Antibody variants against a thioredoxin family protein

Target, a thioredoxin family protein from Microbacteriaceae: MRVEILHIEDCANWEEAALRVRTALAVTGHEDATIIITTLRTQEDAARVAFAGSPTITVDGQDLFPTDGGTTDLACRIYFTPSGLAGLPTVGQLTEAIGHRRIGGARVGGATS

Starting antibody Fv: VH: QVQLQESGPGLVKPSETLSLTCTVSGFSVSSYRLHWVRQAPGKGLEWLGVIKYSGRTYYNTPFTSRLTISVDTSKNQFSLKLSSVTAADTAVYYCAREDDSAFDHWGQGTLVTVSS VL: EIVLTQSPDFQSVTPKEKVTITCRASQSVFNLLHWYQQKPDQSPKLLIKHIDELESGIPSRFSGSGSGTDFTLTINSLEAEDAATYYCQQSFGKVYTFGQGTKLEIK

Predicted starting complex, target first:
Amino acid sequence: MRVEILHIEDCANWEEAALRVRTALAVTGHEDATIIITTLRTQEDAARVAFAGSPTITVDGQDLFPTDGGTTDLACRIYFTPSGLAGLPTVGQLTEAIGHRRIGGARVGGATS
Amino acid sequence: QVQLQESGPGLVKPSETLSLTCTVSGFSVSSYRLHWVRQAPGKGLEWLGVIKYSGRTYYNTPFTSRLTISVDTSKNQFSLKLSSVTAADTAVYYCAREDDSAFDHWGQGTLVTVSS
Amino acid sequence: EIVLTQSPDFQSVTPKEKVTITCRASQSVFNLLHWYQQKPDQSPKLLIKHIDELESGIPSRFSGSGSGTDFTLTINSLEAEDAATYYCQQSFGKVYTFGQGTKLEIK
Repeated sequence: MRVEILHIEDCANWEEAALRVRTALAVTGHEDATIIITTLRTQEDAARVAFAGSPTITVDGQDLFPTDGGTTDLACRIYFTPSGLAGLPTVGQLTEAIGHRRIGGARVGGATS
Repeated sequence: QVQLQESGPGLVKPSETLSLTCTVSGFSVSSYRLHWVRQAPGKGLEWLGVIKYSGRTYYNTPFTSRLTISVDTSKNQFSLKLSSVTAADTAVYYCAREDDSAFDHWGQGTLVTVSS
Repeated sequence: EIVLTQSPDFQSVTPKEKVTITCRASQSVFNLLHWYQQKPDQSPKLLIKHIDELESGIPSRFSGSGSGTDFTLTINSLEAEDAATYYCQQSFGKVYTFGQGTKLEIK
């Protein structure tokens, strides 16, 4: 499992994102997963990856919180959290998203049918 | 080719301000994070601070009240001012460029001696 | 402040031997751990970035490994030109820090 945190210099949340991701990986039994911090400087940099605003968290190259599409705009990301709009997902949201993302496929919460 | 070169006085009196300039070529000072690092004689490397291409600075904790890093884009230079120097500030001073989170290019270093 | 502690402080080794230098961080620095070589009276030179990415022009006898808080620089089959001081450095925190250095002498 390869986790990547994609960020830009002008958005300050990437350090805290890294700490939260580490916590979520430990809680989900992935404490040995590789966490890669990647700084994007140009729109070309952003176009080569699944970037959707800073920070974007990917697992095996795919955005952990998918949107309608990526962006080459070098801008800060807003997440919807239980306590409102924030610059980062919560540890709980990361834990749930990682827990639903099984090896070889992704699942969305409430997958009973 | 990427080059960085430090310049400034080699001797500074105690209580005065140490002032150094780093002249760069092969890249723009506005496109990279730019750092100052020093090394006291016979000692290890000590990170002083950074100026980001946005103009924002971060300084190592002991230097927050004495250190100023600034950039002059028209001359493709960035500079260091360290106020109220003592003999403990005697060191070789390096400027360095950060690319991909690491210091990929360094200046040659300049020795600054703080002495009466 | 993230403290990097290197081991050993000093090592004297025979050419062609394998050398291992360790760096321990006081907290996780993720992949933001880098290694530099400094020969006497010279500027530091980047050897390895992001734990294990060898810089262009650096001999393949140098390698890096580790994760999170525990990192290793390995020099396989030492050469006389490898006599230098080696530093680890982290770039995760807002304040960057270096290890205290490991001085390597070649017999």

The site on the target spans strand residues H7, I35, I36, I37 and T39, helical residues W14, E15, A18, L19 and R22, and loop residues E9, D10, A12 and R41. Binder residues are marked HC for heavy chain or LC for light chain and numbered sequentially along each chain; unmarked residues are the target's. Every structure and binding effect here is computed rather than measured. Each design is made from and compared with the parent, the best design so far.

Problem: Explain what HC D100→A/S101→H does to binding.

Solution: It enhances predicted binding, and this design becomes the parent. In CDR-H3, the aspartate has no steady contact and the serine only grazes T39. The new alanine brushes T39, while the histidine hydrogen-bonds to H7 and T39 and rests against W14. HC D99 also gains a salt bridge to R41. A polar ring plausibly suits these polar and aromatic neighbors, though neither mutation can be credited alone.

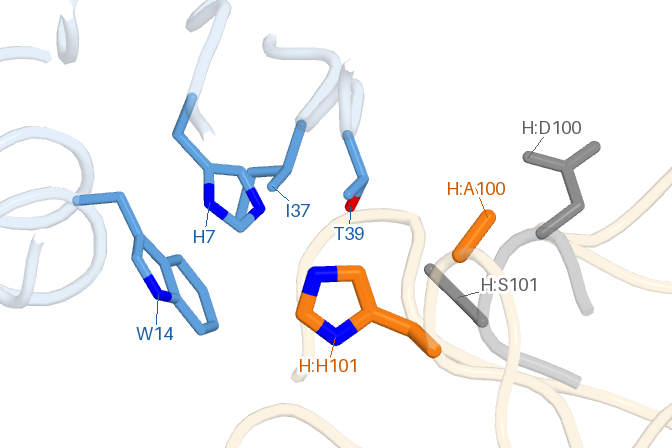
HC D100→A/S101→H near H7, W14, I37 and T39, with old side chains gray, new ones orange and target residues blue. Each close-up shows one of several predicted models, with close polar atoms joined by dashes; the discussion ignores those that don't recur across predictions.

Problem: Which direction does affinity move with LC L32→I?

Solution: Nowhere; predicted affinity stays about level, and the parent is kept. This CDR-L1 leucine lies against W14 and I37, whereas isoleucine meets only I37. A similar hydrophobic side chain apparently serves even without reaching W14.

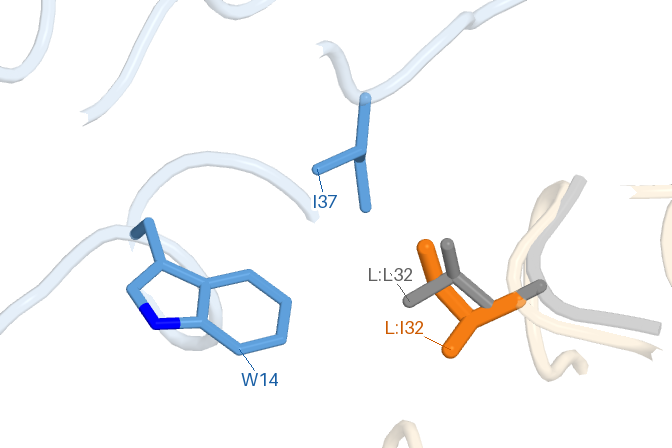
LC L32→I beside W14 and I37.

Problem: Could HC Y53→I/H101→Y cost the binder some of its grip?

Solution: Yes, the modelled grip loosens greatly, so the parent stays. In CDR-H2, isoleucine keeps the old tyrosine's contact with E9 but loses D10. In CDR-H3, the new tyrosine retains the histidine's hydrogen bonds and W14 contact and adds packing against I37 and T39. These contacts do not readily explain so large a loss.

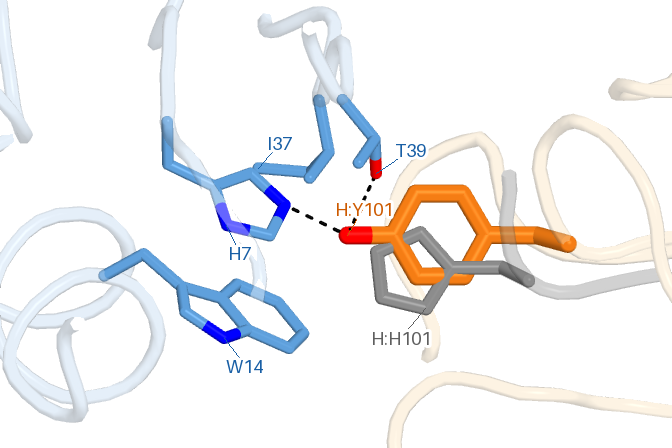
HC H101→Y among H7, W14, I37 and T39.

Problem: Explain the effect of HC S31→V/LC S91→F on binding.

Solution: It leaves predicted binding essentially unchanged and is not carried forward. In CDR-H1, a glancing contact with R41 becomes a backbone hydrogen bond. In CDR-L3, phenylalanine settles against W14, which serine hardly reaches. LC G93 and LC K94 gain backbone hydrogen bonds to E15, while LC F30 loses L19. The added contacts bring no evident net benefit.

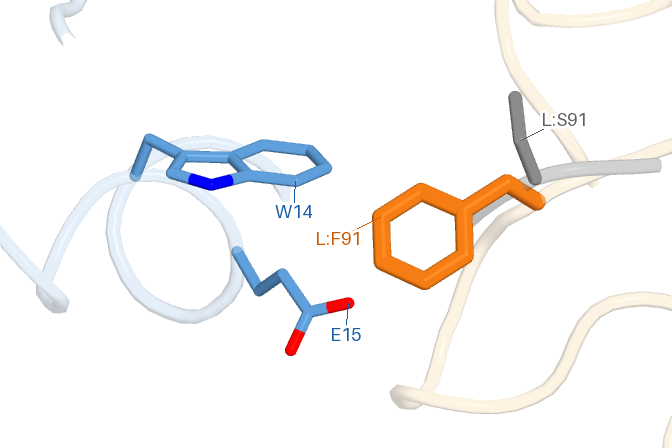
LC S91→F beside W14 and E15.

Problem: Which way does affinity move with HC Y53→S?

Solution: Upward, by prediction, and this design is the new parent. Tyrosine leans on the acidic loop residues E9 and D10, whereas serine hydrogen-bonds to both. The gain could reflect those bonds or simply the removal of a bulky ring from beside charged groups.

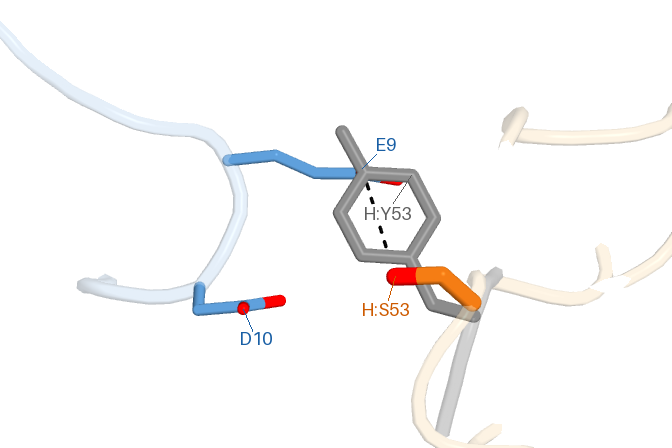
HC Y53→S next to E9 and D10.

Problem: Could HC Y32→A loosen the binder's hold?

Solution: No, the computed hold stays much as before, and the parent is retained. The CDR-H1 tyrosine lies against R41, while alanine has no lasting contact. Nearby, HC A100 gains a backbone hydrogen bond to E9, HC R33 loses its salt bridge to E9, and HC D99 comes close to that same like-charged glutamate. These shifts may offset one another, and the ring seems dispensable.

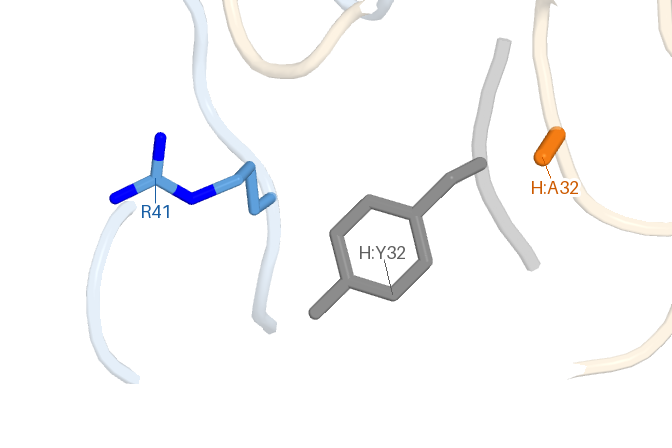
HC Y32→A beside R41.

Problem: Explain what HC S53→I does to binding.

Solution: It leaves predicted binding about the same, so serine stays. Isoleucine trades the hydrogen bonds to E9 and D10 for packing against E9. Serine's advantage over tyrosine therefore probably owes more to losing the ring than to those bonds.

This design also differs from the much poorer HC Y53→I/H101→Y design only in having histidine at HC 101. That assigns the earlier loss to the tyrosine there, which may be too large to fit comfortably.

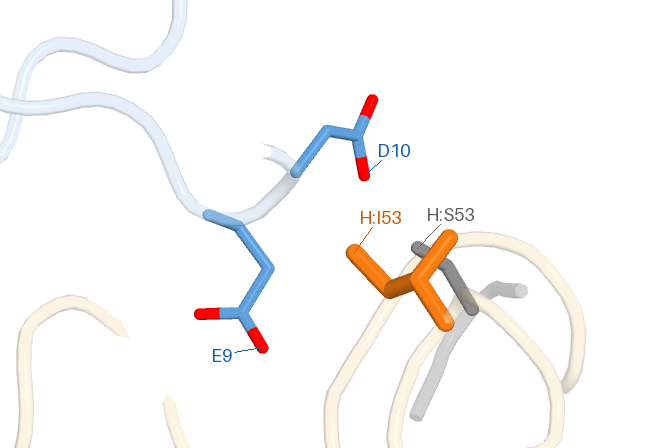
HC S53→I next to E9 and D10.

Problem: Which direction does affinity take with LC F30→A?

Solution: Steeply downward in the prediction, and the parent stands. This CDR-L1 phenylalanine spans helix and strand, touching A18, L19, R22, I35 and I37. Alanine reaches only I35. LC F92 also loses E15, L19 and I37, although HC H101 picks up I37. A methyl group seems far too small to cover this largely hydrophobic patch.

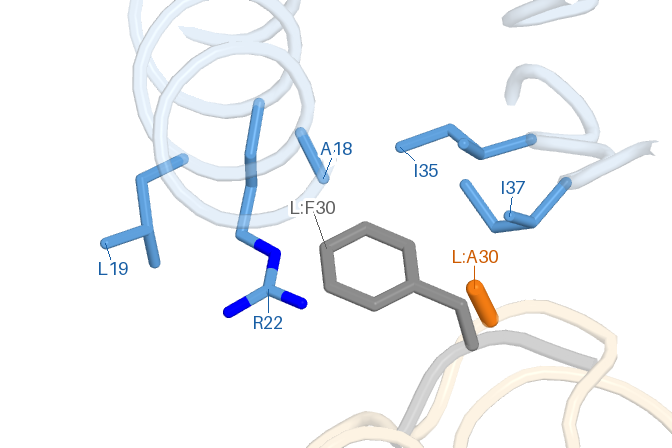
LC F30→A facing A18, L19, R22, I35 and I37.

Problem: Could LC N31→H/F92→L weaken the grip on the target?

Solution: Yes, the predicted grip weakens severely, and both mutations are dropped. In the parent, the CDR-L1 asparagine touches I36 and hydrogen-bonds to the I37 backbone, while the CDR-L3 phenylalanine contacts W14, E15, A18, L19 and I37. The mutant cannot be placed reliably on the target, so its contacts are unknown, and either mutation or both could be responsible.

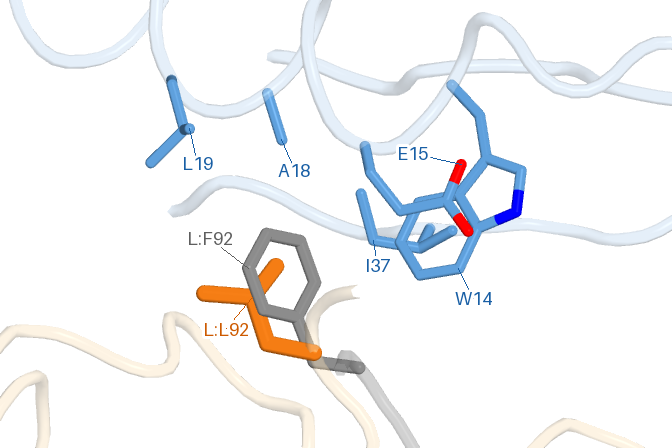
LC F92→L with W14, E15, A18, L19 and I37.

Problem: Explain how LC L32→K affects binding.

Solution: It greatly impairs predicted binding, and the parent remains. Leucine sits against W14 and I37, but no trustworthy bound arrangement emerges with lysine. Since isoleucine is tolerated, the likely cause is the cost of burying a charge among hydrophobic side chains.

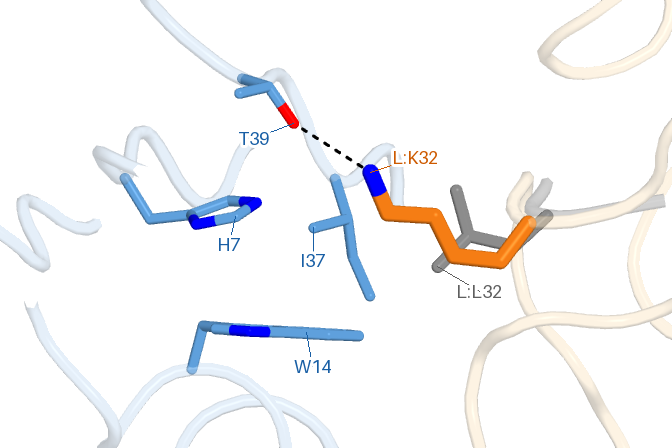
LC L32→K with H7, W14, I37 and T39.

Problem: Where does affinity go with HC D99→N?

Solution: Computed affinity stays roughly where it is, and the parent keeps its aspartate. That CDR-H3 residue forms a salt bridge with R41, which neutral asparagine only skims. The ion pair seems to add little, perhaps because water competes well for both charges.

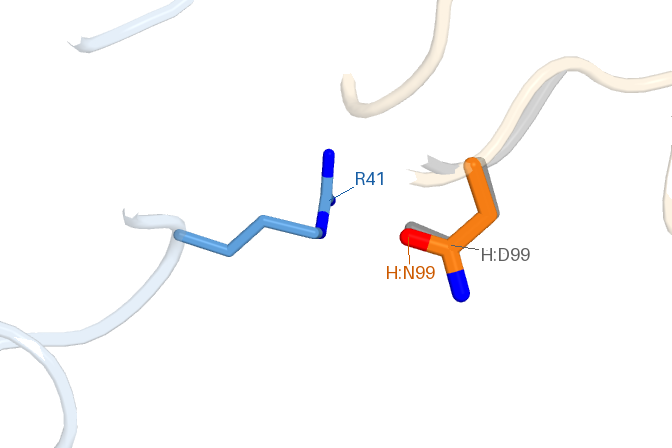
HC D99→N beside R41.

Problem: Could LC N31→M cost the binder some grip?

Solution: Yes, the modelled grip loosens sharply, and the mutation is set aside. Methionine lies against I36 and I37 but lacks asparagine's hydrogen bond to the I37 backbone. Despite its greasy side chains, this strand appears to need a polar partner for its main chain.

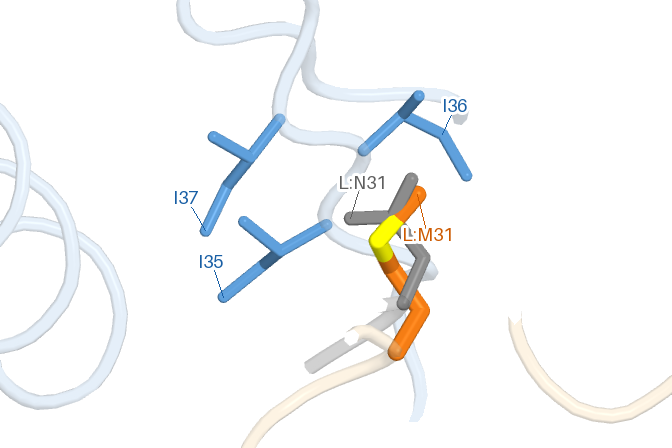
LC N31→M along I35, I36 and I37.

Problem: Explain what HC R33→S does to binding.

Solution: It enhances predicted binding, and the design takes over as parent. The CDR-H1 arginine presses against E9 and forms a salt bridge with it, while serine offers a hydrogen bond instead. A short hydroxyl side chain may satisfy the glutamate without the cost of ordering and desolvating a long, charged one.

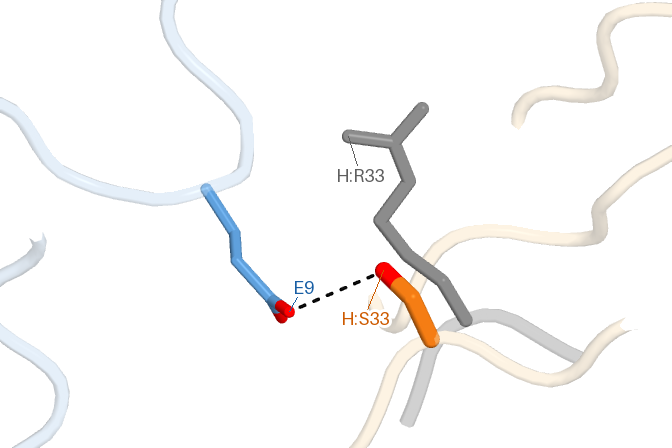
HC R33→S beside E9.

Problem: Which direction does affinity move with HC A100→V/LC F30→M?

Solution: Far downward, as computed, so the parent is unchanged. Valine keeps alanine's faint contact with T39 and also brushes R41. Methionine retains the phenylalanine's contacts with A18, R22 and I35 but exchanges L19 for I37. Loss of the ring is a plausible cause, given LC F30→A, but the valine's share is not isolated.

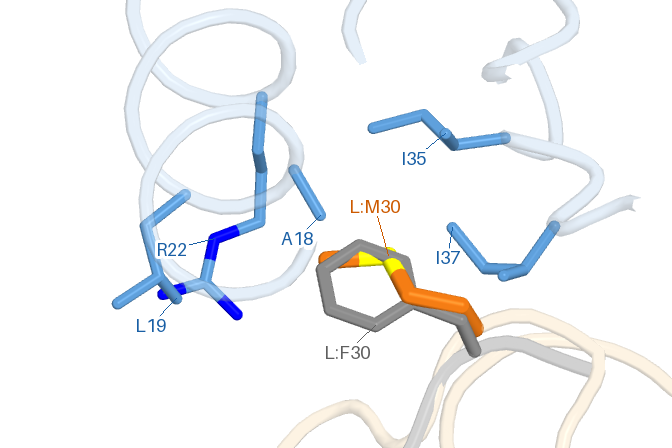
LC F30→M facing A18, L19, R22, I35 and I37.

Problem: Could HC A100→S loosen the hold on the target?

Solution: No, the predicted hold is about as before, and alanine stays. Both side chains merely graze T39, so the added hydroxyl seems to find nothing useful to do.

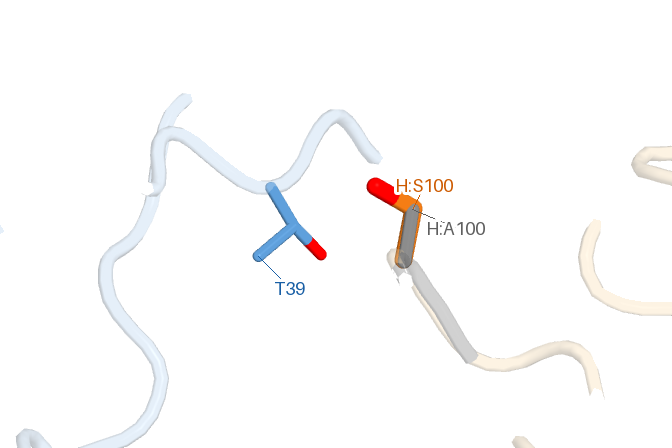
HC A100→S beside T39.

Problem: Which way does affinity move with LC F30→L?

Solution: Predicted affinity falls a long way, and the parent is kept. Leucine touches I35 and I37 on the strand but gives up the phenylalanine's contacts with A18, L19 and R22 on the helix. LC F92 also loses E15 and L19. Hydrophobicity alone appears insufficient, and the breadth of the aromatic ring probably matters.

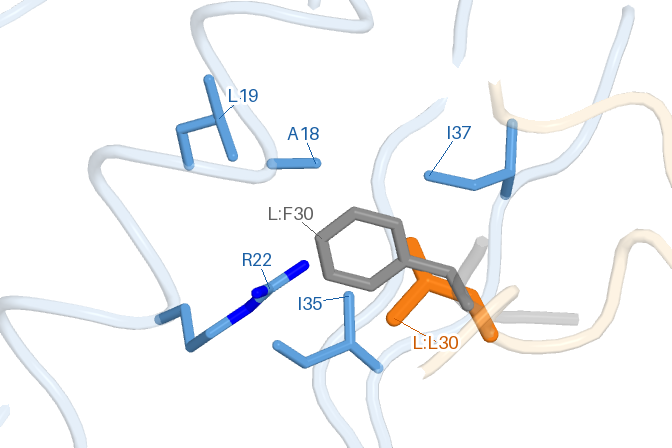
LC F30→L facing A18, L19, R22, I35 and I37.

The best design overall carries HC R33→S/Y53→S/D100→A/S101→H. It is predicted to bind far better than the start, and its interface is modelled with confidence.

Final sequence: VH: QVQLQESGPGLVKPSETLSLTCTVSGFSVSSYSLHWVRQAPGKGLEWLGVIKSSGRTYYNTPFTSRLTISVDTSKNQFSLKLSSVTAADTAVYYCAREDAHAFDHWGQGTLVTVSS VL: EIVLTQSPDFQSVTPKEKVTITCRASQSVFNLLHWYQQKPDQSPKLLIKHIDELESGIPSRFSGSGSGTDFTLTINSLEAEDAATYYCQQSFGKVYTFGQGTKLEIK

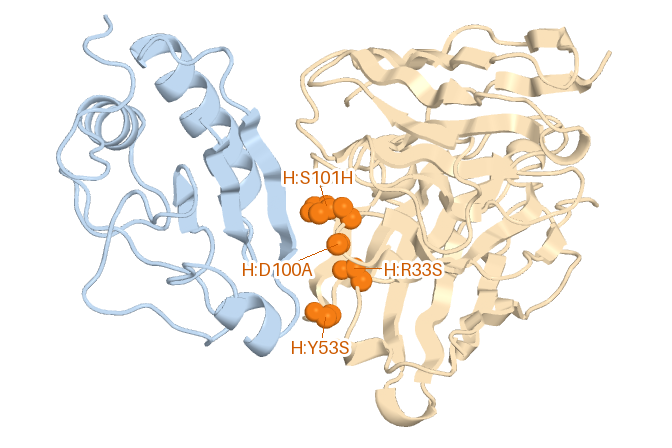
The final complex, with the target pale blue, the binder pale orange and side chains that differ from the start as orange spheres.

Against this target, the predictions favor a light chain that covers the hydrophobic surface between helix and strand. That means phenylalanine at LC 30, asparagine at LC 31 to bond with the I37 backbone, and leucine or isoleucine at LC 32. LC F92 lies over the helix as well, though it is never changed alone.

On the heavy chain, they favor histidine at HC 101 against H7, W14 and T39, with alanine or serine at HC 100. Facing the acidic loop, they prefer serine to arginine at HC 33 and to tyrosine at HC 53, where isoleucine does about as well. The R41 contacts of HC Y32 and HC D99 each appear expendable.

The predictions argue against alanine or leucine at LC 30, methionine at LC 31, lysine at LC 32 and tyrosine at HC 101.